A binder for this site on an RNA methyltransferase from Bacillales faces a mixed chemical problem. The surface is mostly β-strand, with acidic and basic side chains interspersed among hydrophobic ones, so a partner must reconcile charge, shape and backbone hydrogen bonding in a small area.

The target sequence is: MKKLFPTQSTLQISPFEKIHYNGNYELEKVADDYFECDVQKFRLQLAAKTIKVQYLYEEGFLIHFDTLHKLSIERNEK

The binder is an antibody Fv, which starts as: VH: EVQLVESGGGLVQPGGSLRLSCAASGFTSRYIFIHWVRQAPGKGLEWVARILISLGLTRYADSVKGRFTISADTSKNTAYLQMNSLRAEDTAVYYCAKLVFSLYNDFSEVWGQGTLVTVSS VL: DIQMTQSPSSLSASVGDRVTITCRASQDLRSFEYDELAWYQQKPGKAPKLLIYWADNLESGVPSRFSGSGSGTDFTLTISSLQPEDFATYYCQQFKDAPLTFGQGTKVEIK

A model of the two together, with the target as the first chain:
């Protein structure tokens, strides 16, 4: 079945609170203080004092964090 | 103290099935990956699969994809490796391991003692 | 997938010798300011034991004669003064991307 409209993806970062992503991704790492995934051609890396996953679905995620240490989004073409 | 205990190894014929268990205790982390790593007799280490216990997310090595299924029972803090369509080349000691990729906390990792799976006629 | 190649496959050395094992990754292992490379020791009949993580960080309880160095794709494990208990097989392992992959191993034999 051919899609008539392109799929849109969105990344929302509330800098001291949460990251919300709608779209395809591949989870690489998650720990109490670290989150890492591949989003399209980018690698998203988050280090914080605490991280709580609200959900990790096939086409989106929502994570909450406290005390941001590092956030990186770098092109990672495999 | 974190401990991992494997069970379920044994002798099975080609084409057969076997289920391994990895019982975990002593964890304080909210997000724990349990990995299965195997070692054929006289050979090196090969990563097989992993599961994020709390969320049930899995990844598999290509060599076992479609034949092995990893699962978890969070109420028992136990991961399972269901091995179907077994082949002679699946003969190995199977280890479960907890690997933590924390940048700012504990970098400890834990291995079980291993359980032998032998696939032969 | 990231391939890991160790050299040599085996070696024999005397107690007190300096031993060097190398490991090469097919892709850069850098993540942030860290190289996601670990070294393991395995004795016959036992599970692997973590020696070094992030290429050069010594795991707690591991003797200081063990050290790691290198970055990017080329890494080295060094035993500065080999002891009888260091008879074992050593593996490098990348943990940057799944599937996690190991080098083929280096067997160290004491003369």

Its heavy chain (HC) and light chain (LC) are each numbered sequentially, and residues without a chain label belong to the target. All structures and outcomes here are model predictions, not experimental results. Each trial mutates the best design so far, called the parent sequence.

The first trial is LC D97→R. With this mutation, the binder's predicted hold on the target tightens. The aspartate in CDR-L3 forms a salt bridge with target R43 but lies close to the like-charged E28. Arginine packs against E28 and pairs with both E28 and D38, while the LC A98 backbone gains a hydrogen bond to E28. A cation apparently suits this largely acidic patch, and the mutation enters the parent sequence.

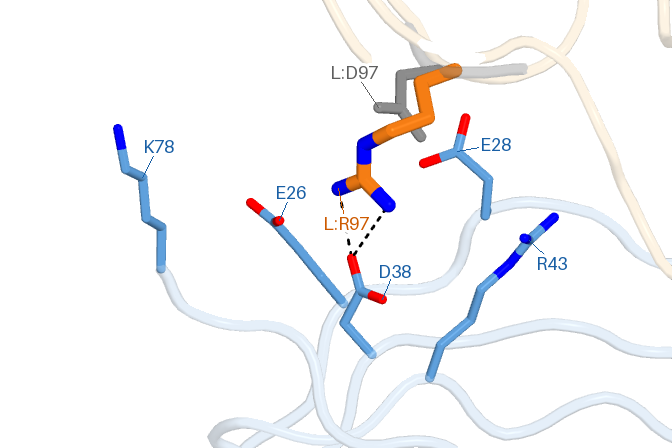
LC D97→R near target E28, D38 and R43, with the old side chain in gray, the new one in orange and target residues in blue. Here and below, any dashes link polar atoms that lie close in one sampled model; a bond that most other predictions lack is treated as absent in the text.

Provided HC S102→R is present, the hold is expected to stay about the same. The serine in CDR-H3 hydrogen-bonds to target D33, whereas arginine finds no lasting partner. That bond seems dispensable, but nothing is gained, and serine stays.

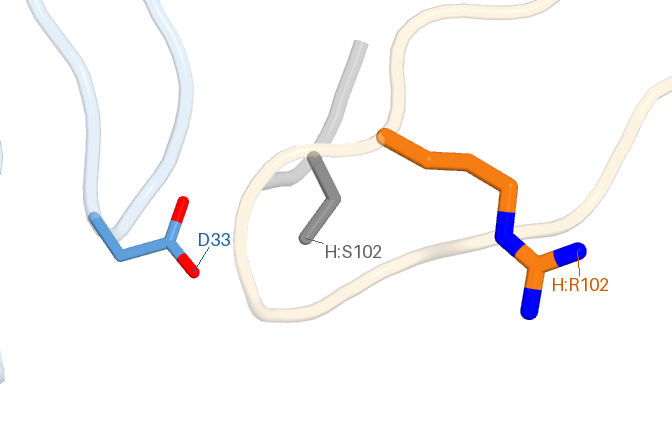
HC S102→R beside target D33.

Following LC R97→W, the complex shows impaired binding in the model. Tryptophan lies against target E28 and R43 but cannot reproduce the salt bridges to E28 and D38. Charge appears more useful here than bulk, so arginine is retained.

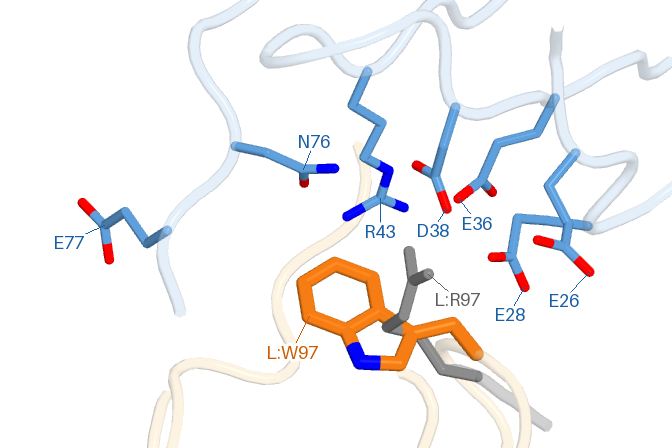
LC R97→W among target E28, D38 and R43.

Predicted binding after LC K96→A is on par with that of the parent sequence. This CDR-L3 residue hydrogen-bonds to target K29 through its backbone, which alanine does equally well. Removing a positive charge near R43 brings no net benefit, and lysine remains.

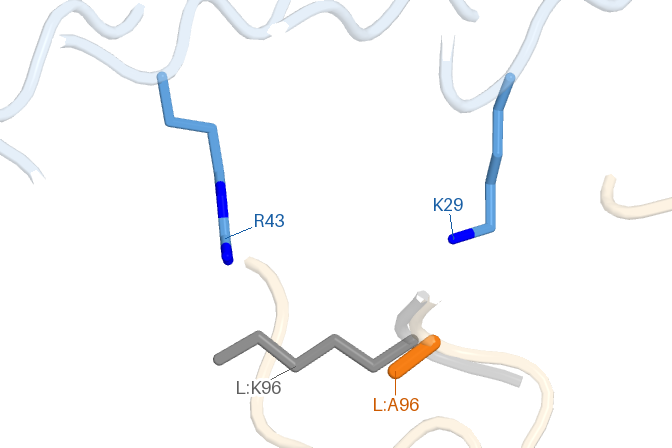
LC K96→A with target K29 and R43.

Next to the parent sequence, the HC L57→I + HC L103→Y + HC Y104→F + LC A98→L variant is predicted to bind better. In CDR-H2, isoleucine keeps the contact with target L56 and adds L27. In CDR-H3, the new tyrosine reaches beyond Y34 to A47 and H69, while the neighboring phenylalanine trades A47 for A48 and still rests on D33 and H69. Backbone bonds from both positions to D33 persist, as does that from LC 98 to E28. Broader packing is a plausible cause, though no single mutation can take the credit. All four are carried forward.

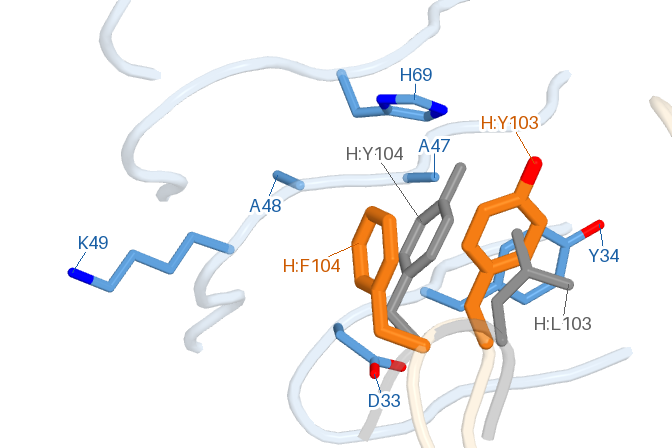
HC L103→Y + HC Y104→F against target D33, Y34, A47, A48 and H69.

The next trial is HC F33→M + HC R59→N + HC F101→D + LC F32→Y. With these, the predicted hold loosens greatly, and no reliable pose emerges. In the parent, HC F33 covers target V30, HC R59 pairs with E26 and E28, HC F101 lies on K29, A31 and Y34, and LC F32 sits among Y34, Q45, K70 and S72. Packing and charge pairing are disturbed together, so blame cannot be assigned. The set is discarded.

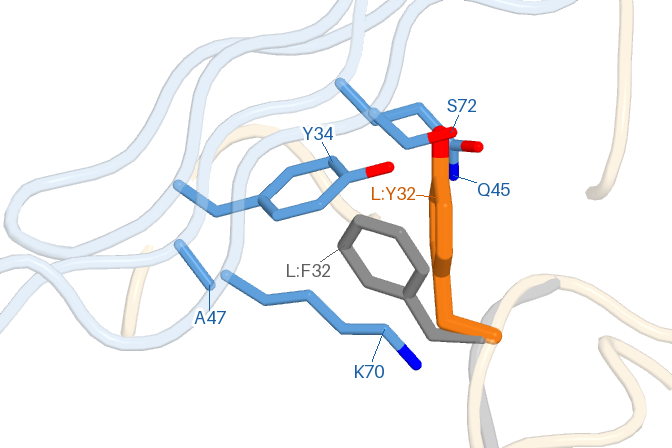
LC F32→Y, laid onto the earlier design's pose, near target Y34, Q45, K70 and S72.

Provided HC R30→G + HC F33→P + HC R50→P + LC R97→F are present, the hold is expected to loosen sharply. The model cannot place this variant with confidence. HC R30 only grazes the target, but the other mutations remove the ring on V30, the arginine bonded to the backbone of L27 and E28, and the cation serving E28 and D38. The prolines may also distort the binder's backbone. None is kept.

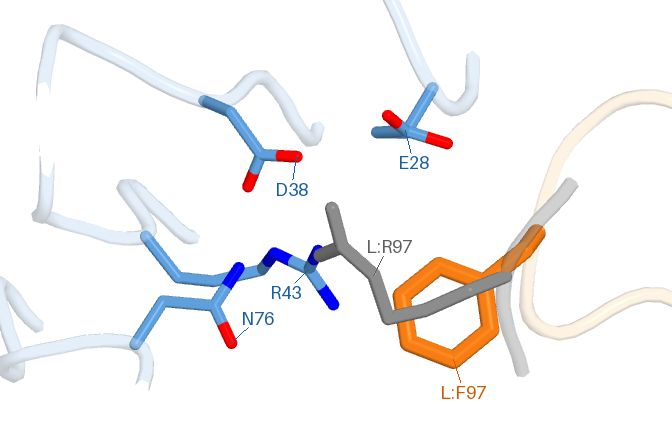
LC R97→F near target E28, D38 and R43.

Following HC F101→L + HC S102→G + LC E33→H + LC F95→Y, the modelled complex shows impaired binding. Leucine retains target K29 but loses A31 and Y34, glycine gives up the bond to D33, and nearby HC Y103 loses touch with D33 and H69. On the light chain, histidine gains a hydrogen bond to K70 and tyrosine preserves the backbone bond to K29. A less well seated CDR-H3 may explain the decline, and the parent stands.

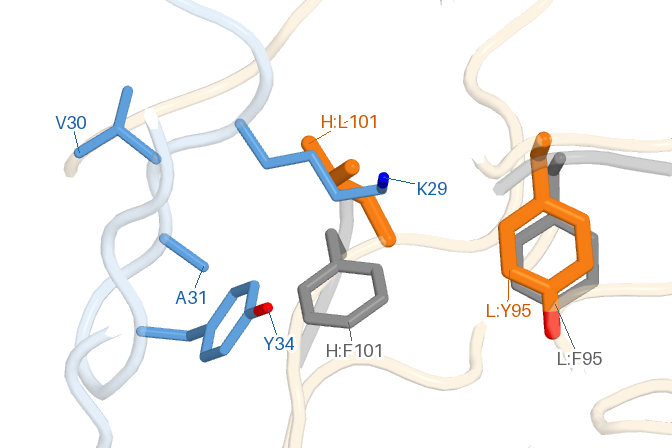
HC F101→L + LC F95→Y around target K29, V30, A31 and Y34.

Computed binding after HC L55→Y is better than that of the parent sequence. Leucine in CDR-H2 touches only target L56, while the larger ring spans V53 and L56. Fuller coverage of this hydrophobic patch probably accounts for the gain, which comes even though LC R97 loses its salt bridge to E28. The tyrosine is adopted.

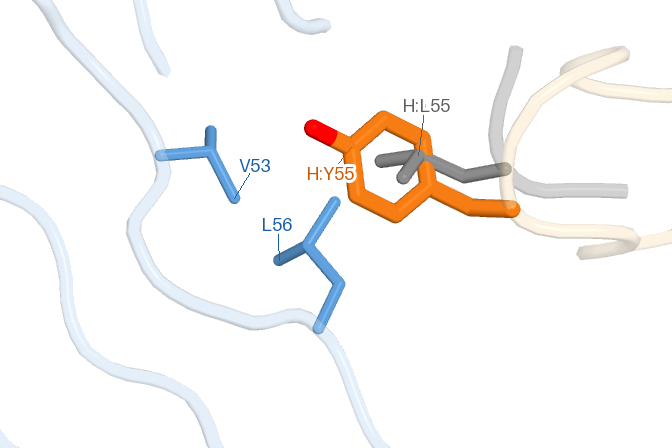
HC L55→Y over target V53 and L56.

Next to the parent sequence, the LC F95→Y variant is predicted to bind about equally well. Either residue bonds to target K29 through the backbone, and the added hydroxyl finds no target partner. This suggests that the mutation was not the main liability in the earlier combination. Phenylalanine stays.

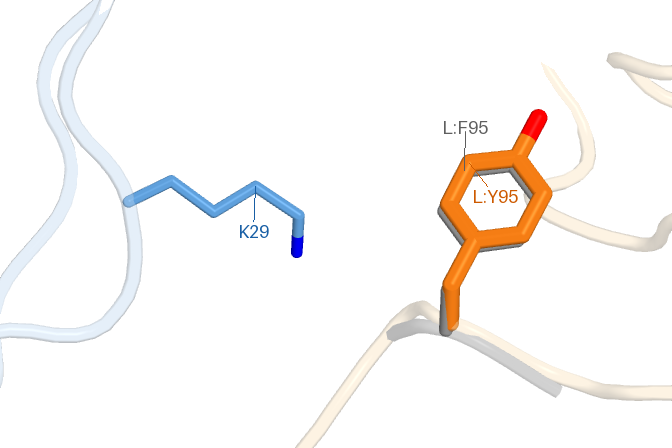
LC F95→Y beside target K29.

With HC Y31→G + HC I32→L + HC F101→L + LC E36→F, the predicted hold loosens drastically, leaving no trustworthy pose. Glycine removes a CDR-H1 ring that covers target V30, A31, D32 and V53. The set also shrinks the side chain on K29 and Y34 and removes the salt bridge from LC E36 to K29, while HC I32 has no stable target contact to lose. The contributions cannot be separated, and the variant is dropped.

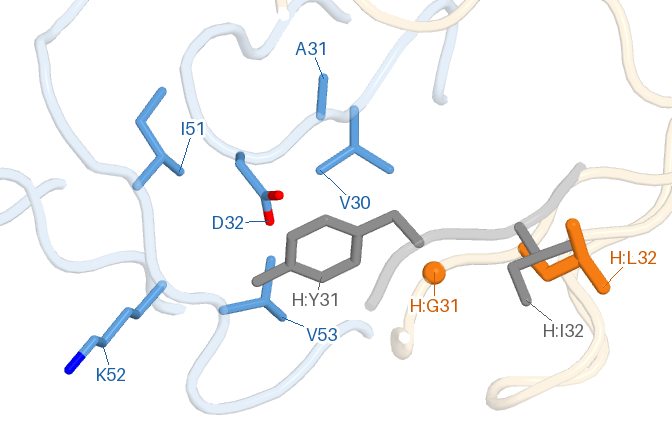
HC Y31→G + HC I32→L, laid onto the earlier design's pose, near target V30, A31, D32 and V53.

Provided HC Y31→E is present, the hold is expected to loosen. Tyrosine combines broad packing with a hydrogen bond to the backbone of target V53, whereas glutamate merely brushes V30, D32 and V53. A carboxylate is probably ill suited to a nonpolar surface bordered by an aspartate. Tyrosine is retained.

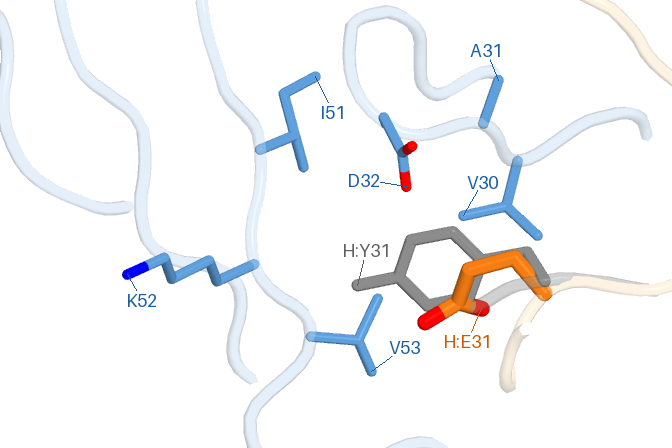
HC Y31→E near target V30, A31, D32 and V53.

Following LC S31→T, the complex shows essentially unchanged binding in the model. The CDR-L1 serine hydrogen-bonds to target R43 and Q45, and threonine instead leans on Y34. The exchange of polar contacts for packing appears roughly even, and serine stays.

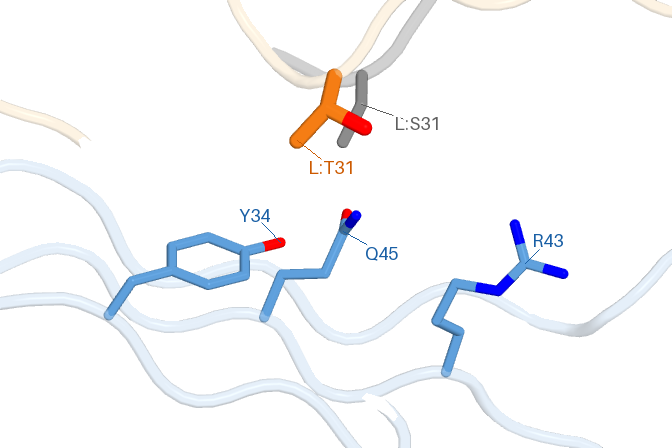
LC S31→T among target Y34, R43 and Q45.

Predicted binding after HC N105→K is on par with that of the parent sequence. This CDR-H3 asparagine only skims target D33, and lysine makes no persistent contact. A nearby acid evidently does not guarantee a salt bridge, and the mutation is not taken up.

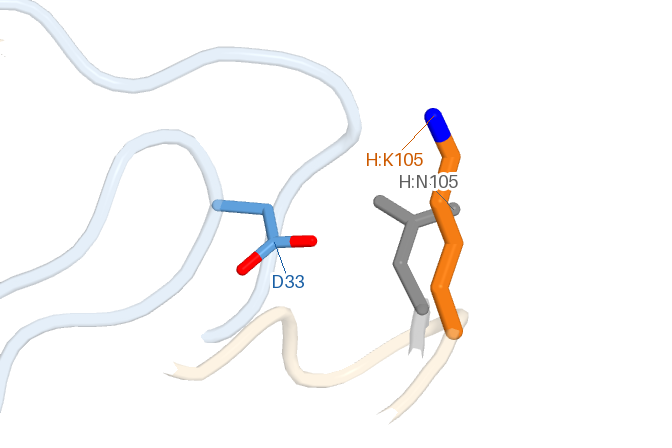
HC N105→K near target D33.

Next to the parent sequence, the HC S102→N variant is computed to bind about equally well. Asparagine loses the hydrogen bond to target D33 and makes only glancing contact there and at A31. As with arginine, the position seems tolerant, and the parent is unchanged.

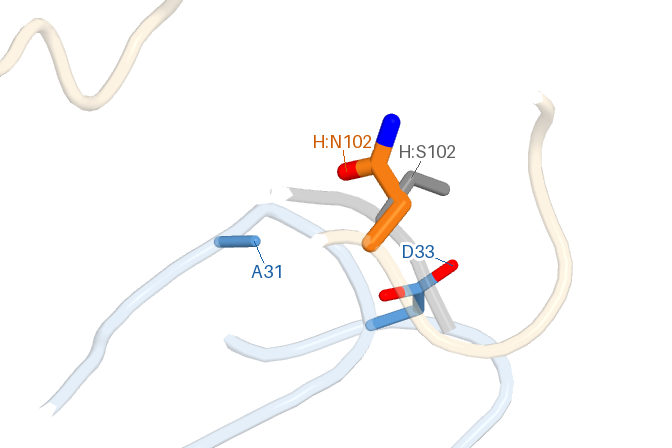
HC S102→N near target A31 and D33.

With LC F32→H, the predicted hold loosens greatly. Phenylalanine in CDR-L1 nestles among target Y34, Q45, K70 and S72, but histidine keeps only K70. The smaller, more polar ring probably fills this space poorly and costs more to desolvate. Phenylalanine is kept.

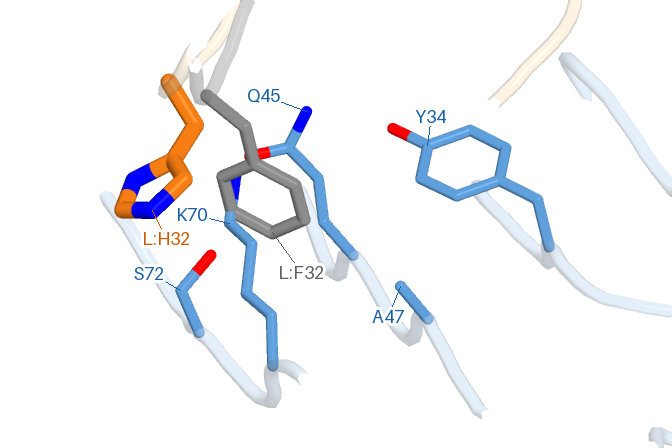
LC F32→H among target Y34, Q45, K70 and S72.

Provided HC Y103→H is present, the hold is expected to loosen. Histidine still touches target Y34 but loses A47, H69 and the backbone bond to D33, and HC F104 slips off A48 and H69. New bonds from HC N105 to D33 do not make up the difference. The reach of tyrosine seems to help seat the loop, so it stays.

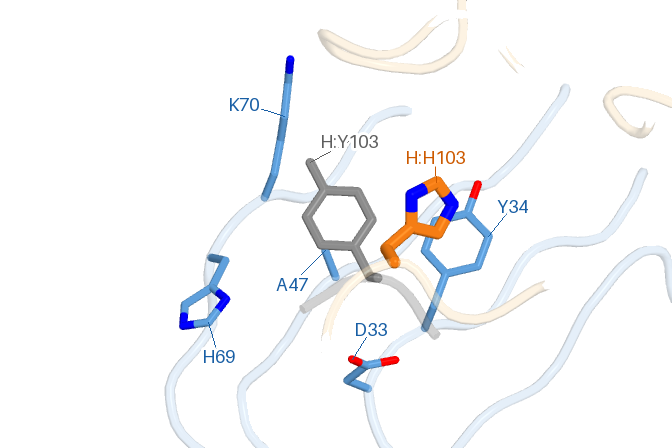
HC Y103→H near target D33, Y34, A47 and H69.

Following HC R50→K, the modelled complex shows impaired binding. The CDR-H2 arginine hydrogen-bonds to the backbone of target L27 and E28, while lysine reaches only E28. Since charge is conserved, the broad guanidinium group is the likely advantage, and arginine remains.

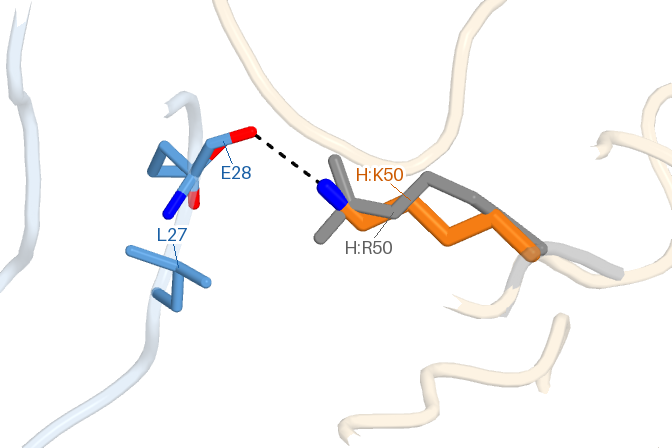
HC R50→K beside target L27 and E28.

The best design overall carries HC L55→Y + HC L57→I + HC L103→Y + HC Y104→F + LC D97→R + LC A98→L. It has a confidently modelled interface and is predicted to bind far better than the starting antibody.

Its sequence is: VH: EVQLVESGGGLVQPGGSLRLSCAASGFTSRYIFIHWVRQAPGKGLEWVARILISYGITRYADSVKGRFTISADTSKNTAYLQMNSLRAEDTAVYYCAKLVFSYFNDFSEVWGQGTLVTVSS VL: DIQMTQSPSSLSASVGDRVTITCRASQDLRSFEYDELAWYQQKPGKAPKLLIYWADNLESGVPSRFSGSGSGTDFTLTISSLQPEDFATYYCQQFKRLPLTFGQGTKVEIK

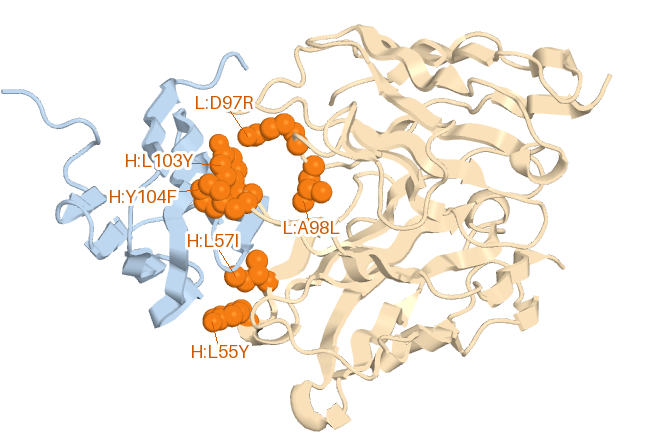
The final complex, with the target in pale blue, the binder in pale orange and side chains that differ from the start as orange spheres.

The predictions favor large aromatic side chains at the main packing sites: phenylalanine at LC 32 beside target Y34 and K70, and tyrosine at HC 31 over V30 and V53, at HC 55 over V53 and L56, and at HC 103 across Y34, A47 and H69. HC F33, I57, F101 and F104 extend this packing, although none is tested alone.

Along the target strand from E26 to K29, the predictions favor arginine, at HC 50 to bridge backbone groups and at LC 97 to face the acids E28 and D38. HC R59 and LC E36 supply further salt bridges, whose individual worth is unresolved. HC 102, HC 105, LC 31, LC 95 and LC 96 tolerate the single mutations tried, without predicted gain. The changes to avoid are histidine at LC 32 or HC 103, an acid at HC 31, lysine at HC 50, loss of the positive charge at LC 97, and replacement of several packing or charge-pairing residues with dissimilar ones at once.